# Antibody Fv design against a putative MerR family transcriptional regulator from Nocardia

Target sequence: MVSPHDAVPAAQAVYAISVAAELAGIGVQTLRLYEQHGLLTPARSAGGTRRYSGDDLTRLRRITTLTEEGVNLAAVARILELEDTVARLRAERDQLRDRRK

Starting Fv, numbered sequentially along each chain: VH: QVQLVQSGAEVKKPGSSVKVSCKASGGTFSSHIISWVRQAPGQGLEWMGGIFPKSGNTNYAQKFQGRVTITADESTSTAYMELSSLRSEDTAVYYCARRFGSSSRDYGLGVWGQGTMVTVSS VL: QSVLTQPPSVSGAPGQRVTISCTGGNSDIAGDADVHWYQQLPGAAPKLLIYGNDKRPSGVPDRFSGSQSGTSASLAITGLQADDEADYYCQSIDLVTRILFFGGGTQLTVL

Structure prediction before any mutation:
Amino acid sequence: MVSPHDAVPAAQAVYAISVAAELAGIGVQTLRLYEQHGLLTPARSAGGTRRYSGDDLTRLRRITTLTEEGVNLAAVARILELEDTVARLRAERDQLRDRRK
Amino acid sequence: QVQLVQSGAEVKKPGSSVKVSCKASGGTFSSHIISWVRQAPGQGLEWMGGIFPKSGNTNYAQKFQGRVTITADESTSTAYMELSSLRSEDTAVYYCARRFGSSSRDYGLGVWGQGTMVTVSS
Amino acid sequence: QSVLTQPPSVSGAPGQRVTISCTGGNSDIAGDADVHWYQQLPGAAPKLLIYGNDKRPSGVPDRFSGSQSGTSASLAITGLQADDEADYYCQSIDLVTRILFFGGGTQLTVL
Repeated sequence: MVSPHDAVPAAQAVYAISVAAELAGIGVQTLRLYEQHGLLTPARSAGGTRRYSGDDLTRLRRITTLTEEGVNLAAVARILELEDTVARLRAERDQLRDRRK
Repeated sequence: QVQLVQSGAEVKKPGSSVKVSCKASGGTFSSHIISWVRQAPGQGLEWMGGIFPKSGNTNYAQKFQGRVTITADESTSTAYMELSSLRSEDTAVYYCARRFGSSSRDYGLGVWGQGTMVTVSS
Repeated sequence: QSVLTQPPSVSGAPGQRVTISCTGGNSDIAGDADVHWYQQLPGAAPKLLIYGNDKRPSGVPDRFSGSQSGTSASLAITGLQADDEADYYCQSIDLVTRILFFGGGTQLTVL
């Protein structure tokens, strides 16, 4: 069975802040706090309302895992930045390896 | 049921260090934050810091940053708190405490050790 | 740094209701962060009494209740008993730093 969430591309920003907060198991104010600290950058609708993508929800799950381990938000920001960099470098390495075959 | 058993009382001279152990039994250890809380005679509770044993992530109250080191050994299910450069005002009972429940949420400190008296005197 | 303020003492007669207040700053800590309560009997380690603002662990009687509104939290004890004579602490967390904070404590005397 395909759920509505499975039919939507992960990069497409469709979720309202209240739905994103509920799915992440946190308060709306906490989600705004994370945005304020640069941990998420949700898209805006034509009316200026925040919209979260499936990729944003995956990132949010990562943030909550770290905060539940006692990691402060400044450290969370650095960890996410490093994880993004590692993912990017691994993708580049794998592409270069394929070209040298 | 989870129990936390701490090392025995210590008498220390000013300028020295103390290391208190906290052994967990009867439950999971690595996936629960272990906190250290102290209480000077006749005073309130003061959170010092905590550790998530699985990752080794630590967080410390600003007052103790630089003097406290919290560690954990998953193989023995034991957490440690070391406080350096001891002064007479560090005389207190030191408790370890574990987060209530499965640790998926911001729960309170549900399991407490018996406390370890540390006396700092010259 | 967040500060939780409690009255230093409260008192009540057996059978009465007492409340203990815990006031945070005007921050997201008391508004979105949970408040927990601990009972400390003389000579004993603290015991979790209320968690998540208003929830009781197993074994805590329902005459203990918690609530939270705005920057304040409250512990209520009904049907006051002599065995309730203890120190009571509230505790919360700073959601940015993840540092835990206790209130200064409240000594409850049963008259």

All structures and binding effects here were computed, not measured, and reflect a model's assessment of the interface.

## Step 1: heavy F52L, light V96F and T97V

This combination was predicted to be severely damaging. Heavy F52 had packed on target E69. Light V96 had rested against target L33, H37 and L73, with a backbone hydrogen bond to L73, while light T97 only grazed target N72. The variant had no reliable pose, and the substitutions' effects could not be separated.

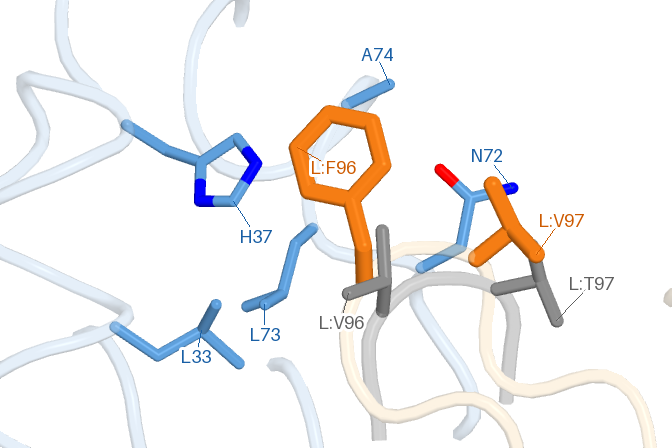
Light V96F and T97V near target L33, H37, N72 and L73, with old side chains gray, new ones orange and target residues blue. In every panel, a dashed line is a polar contact in that particular model; a bond that most other predictions lack is treated as absent in the text.

## Step 2: heavy I33Y

Heavy I33Y was predicted to impair binding greatly. The isoleucine in CDR-H1 had packed against target E69, and with tyrosine the complex could not be modelled with confidence. The ring may have been too bulky.

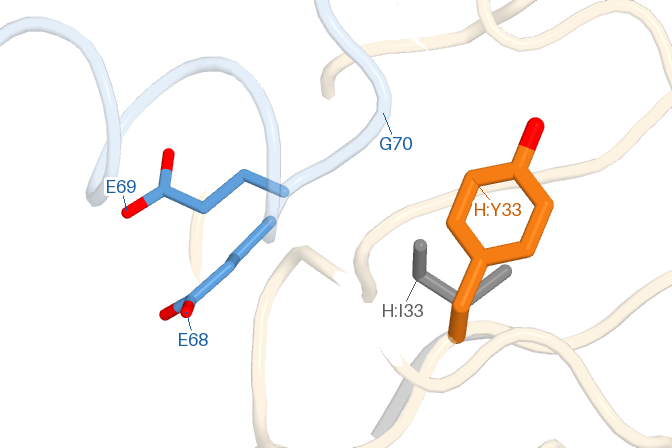
Heavy I33Y laid onto the earlier pose, beside target E68, E69 and G70.

## Step 3: heavy F52R, light L95V and R98T

These substitutions brought a large predicted loss. Heavy F52 had covered target E69, and light L95 had brushed target T30, L33 and L73. Light R98 had lain along target T67, G70 and N72, hydrogen bonding to the T67 backbone. No dependable pose emerged, although arginine could in principle pair with E69.

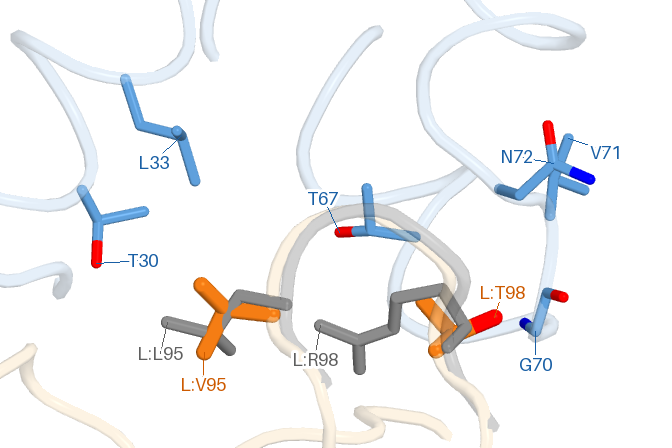
Light R98T and L95V laid onto the earlier pose, near target T30, L33, T67, G70 and N72.

## Step 4: heavy I33H, light D28W and D32Y

The variant was predicted to bind far worse. Light D32 in CDR-L1 had packed on target Q29 and hydrogen bonded to T30, backbone included, whereas light D28 had no stable contact. Losing that compact acceptor, or putting a ring at heavy 33, could explain why the pose became uncertain.

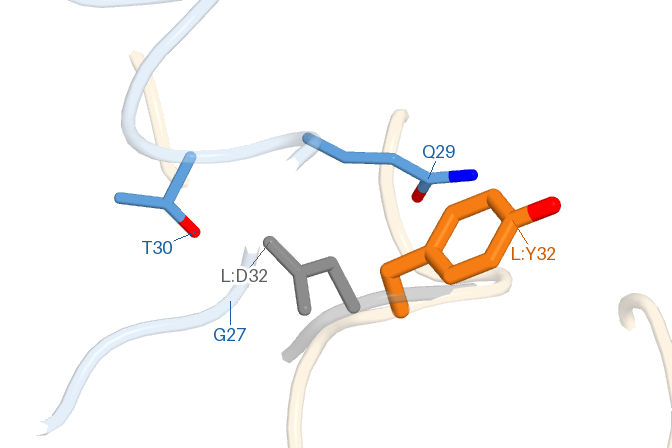
Light D32Y laid onto the earlier pose, near target G27, Q29 and T30.

## Step 5: heavy I33R, N59L and R99A

Together these were predicted to be strongly deleterious. Heavy R99 in CDR-H3 had hydrogen bonded to the target E68 backbone, which an alanine side chain cannot do. Heavy I33's packing on target E69 and heavy N59's faint contact with G70 and N72 were also at stake. No trustworthy pose remained to show which mattered.

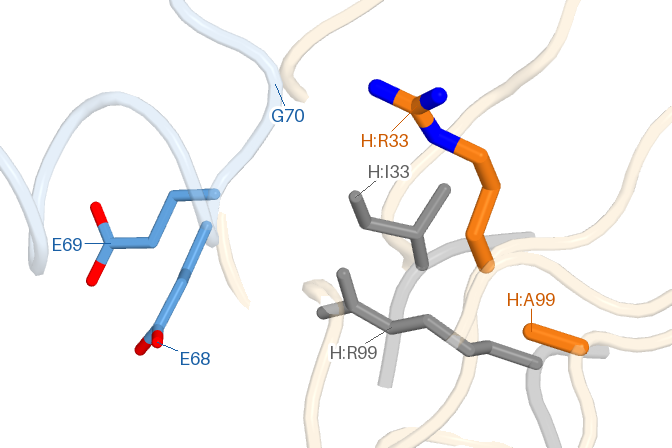
Heavy I33R and R99A beside target E68, E69 and G70.

## Step 6: light V96F

Alone, light V96F was predicted to be highly damaging, enough to account for step 1. Valine had fitted against target L33, H37 and L73, while phenylalanine gave no credible pose. This CDR-L3 site probably lacked room for a ring.

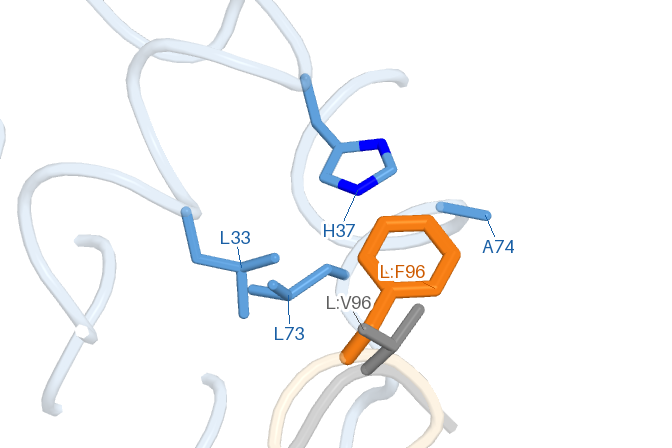
Light V96F among target L33, H37, L73 and A74.

## Step 7: heavy F52L

Heavy F52L was predicted to impair binding. Leucine still packed on target E69, but heavy I33 lost that contact, and heavy N57 lost its hydrogen bond to E69 and its packing on V71. The phenyl ring in CDR-H2 may have helped seat these neighbors.

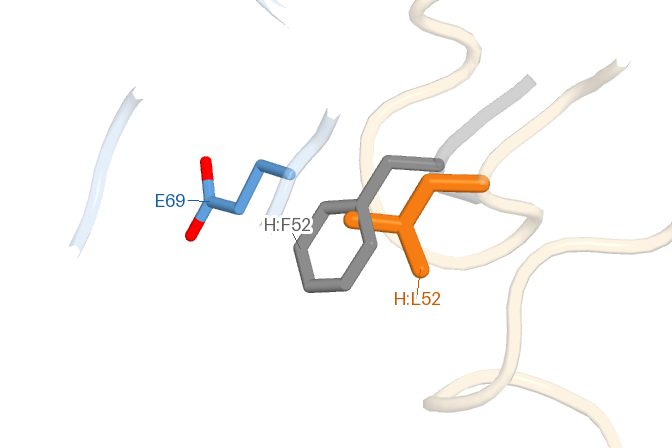
Heavy F52L beside target E69.

## Step 8: heavy I33V

This substitution was predicted to be tolerated, without a gain, and was not kept. Valine packed on target E69 as isoleucine had, suggesting that a compact, branched side chain sufficed.

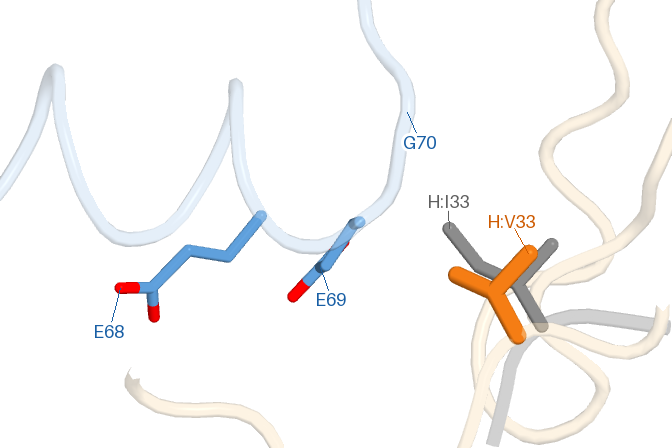
Heavy I33V near target E68, E69 and G70.

## Step 9: heavy S104P

Heavy S104P was predicted to be neutral and was set aside. The CDR-H3 serine had only skimmed target E68, and proline made no lasting contact, so apparently little was given up.

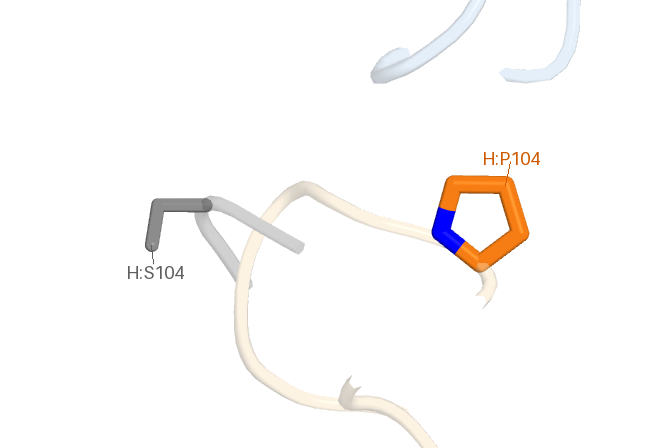
Heavy S104P, with the old binder laid onto the new pose and no target residue near enough to draw.

## Step 10: light V96P, T97V and R98I

This trio was predicted to bind worse than the best design so far. Light P96 kept the backbone hydrogen bond and packing with target L73 but lost L33 and H37. Light I98 retained only target G70, and light V97 still grazed N72. Heavy N57 and N59 gained hydrogen bonds to the target G70 backbone, but N57 lost E69 and V71, and heavy I33 lost E69. Thinner CDR-L3 packing plausibly contributed to the loss.

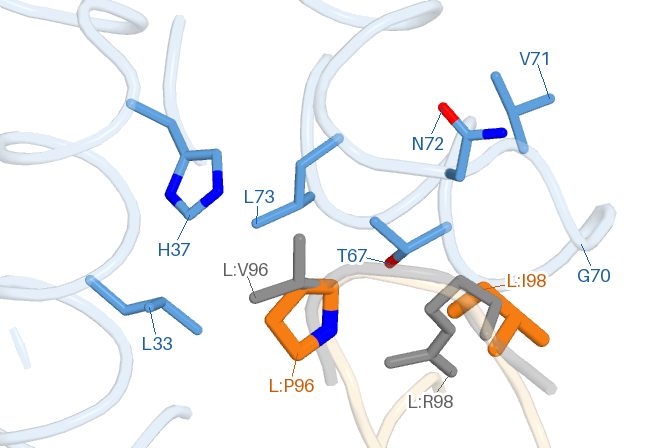
Light V96P and R98I near target L33, H37, T67, G70, N72 and L73.

## Step 11: heavy F52W

A large predicted loss followed heavy F52W. Phenylalanine's packing on target E69 gave way to an unresolved pose, suggesting that ring size mattered as well as aromatic character.

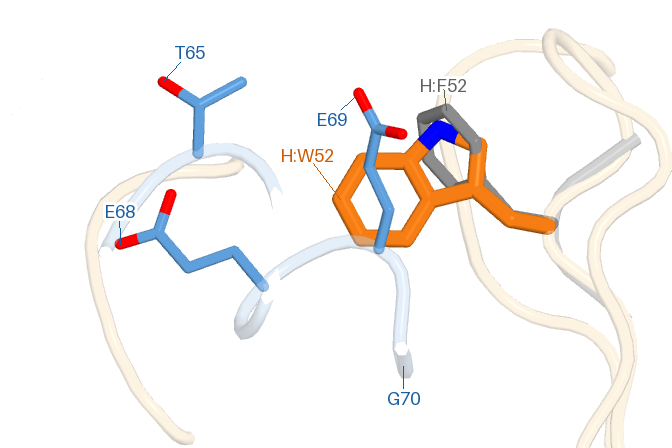
Heavy F52W laid onto the earlier pose, near target T65, E68, E69 and G70.

## Step 12: light G31L

Light G31L left predicted binding about unchanged and was not adopted. Like glycine, leucine hardly reached target Q29. Heavy N57 traded its hydrogen bond to target E69 and packing on V71 for bonds to the E69 and G70 backbone, apparently an even exchange.

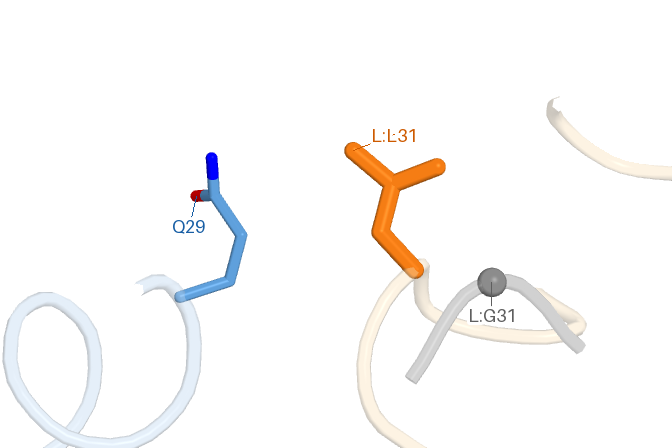
Light G31L beside target Q29.

## Step 13: heavy F52T

Heavy F52T was predicted to be very deleterious. No convincing pose was found, perhaps because small, polar threonine could not cover target E69 as phenylalanine had.

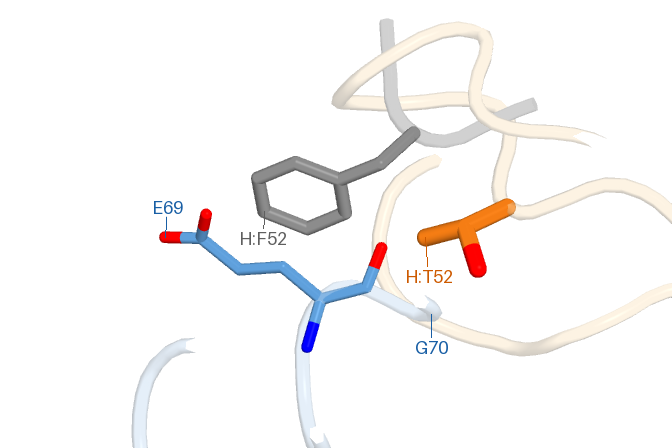
Heavy F52T near target E69 and G70.

## Step 14: heavy D106T, light D28K and I99L

This set was predicted to improve binding and became the best design so far. None of these positions touched the target steadily, before or after. Heavy N57 exchanged its earlier hydrogen bond to target E69 for bonds to the E69 and G70 backbone, and heavy N59 also bonded to the G70 backbone. Similar shifts in steps 10 and 12 had brought no gain, so contacts alone did not explain the result. Removing negative charge may have suited a site containing E68 and E69, but no substitution was tested separately.

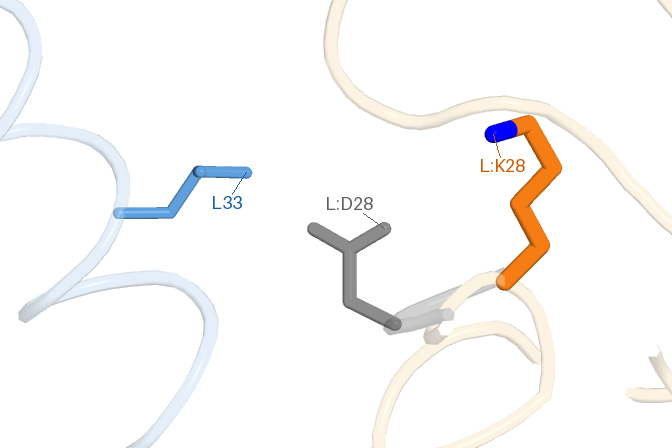
Light D28K with target L33.

## Step 15: light R98M

Added to the step 14 design, light R98M was predicted to be beneficial and was kept. Methionine gave up arginine's hydrogen bond to the target T67 backbone but preserved packing on T67, G70 and N72. A long, unbranched side chain may have provided that reach without the cost of partly burying a charge.

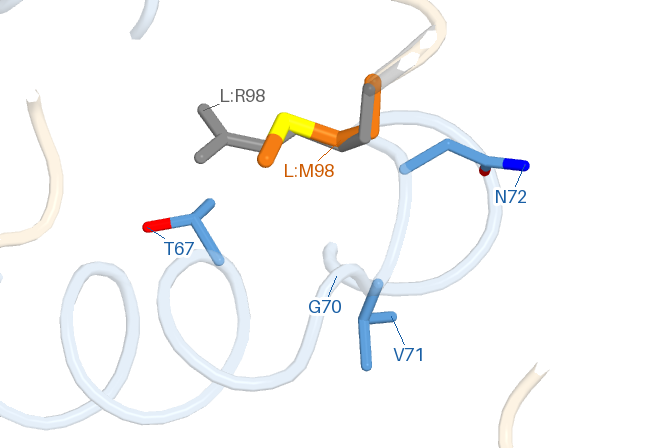
Light R98M along target T67, G70, V71 and N72.

## The final design and what the target wants

The best design carried heavy D106T with light D28K, R98M and I99L. It had a confidently modelled interface and was predicted to bind far better than the start.

Final sequence: VH: QVQLVQSGAEVKKPGSSVKVSCKASGGTFSSHIISWVRQAPGQGLEWMGGIFPKSGNTNYAQKFQGRVTITADESTSTAYMELSSLRSEDTAVYYCARRFGSSSRTYGLGVWGQGTMVTVSS VL: QSVLTQPPSVSGAPGQRVTISCTGGNSKIAGDADVHWYQQLPGAAPKLLIYGNDKRPSGVPDRFSGSQSGTSASLAITGLQADDEADYYCQSIDLVTMLLFFGGGTQLTVL

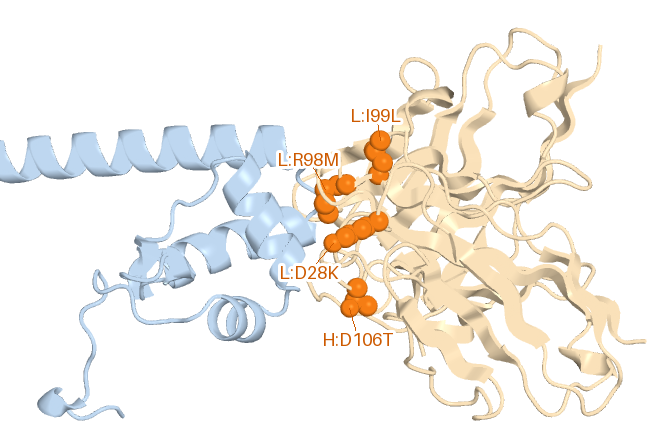
The final complex, with the target pale blue, the binder pale orange and side chains differing from the start as orange spheres.

Around target E68, E69 and G70, the predictions favored phenylalanine at heavy 52 for packing, with heavy N57, N59 and R99 hydrogen bonding to the target backbone. Heavy 33 accepted isoleucine or valine. In the final model, heavy S104 also engaged target E68, and heavy R105 packed on I26.

On the light chain, they favored a compact valine at 96, against target L33 and H37 and backbone-bonded to L73, and a long, uncharged methionine at 98 along T67, G70 and N72. Light D32 hydrogen bonded to the target Q29 and T30 backbone, with light L95 packed on T30, though neither was varied alone. Heavy T106 with light K28 and L99 was favored only as a group.

The predictions argued against tyrosine at heavy 33, phenylalanine at light 96, and every replacement tried for heavy F52.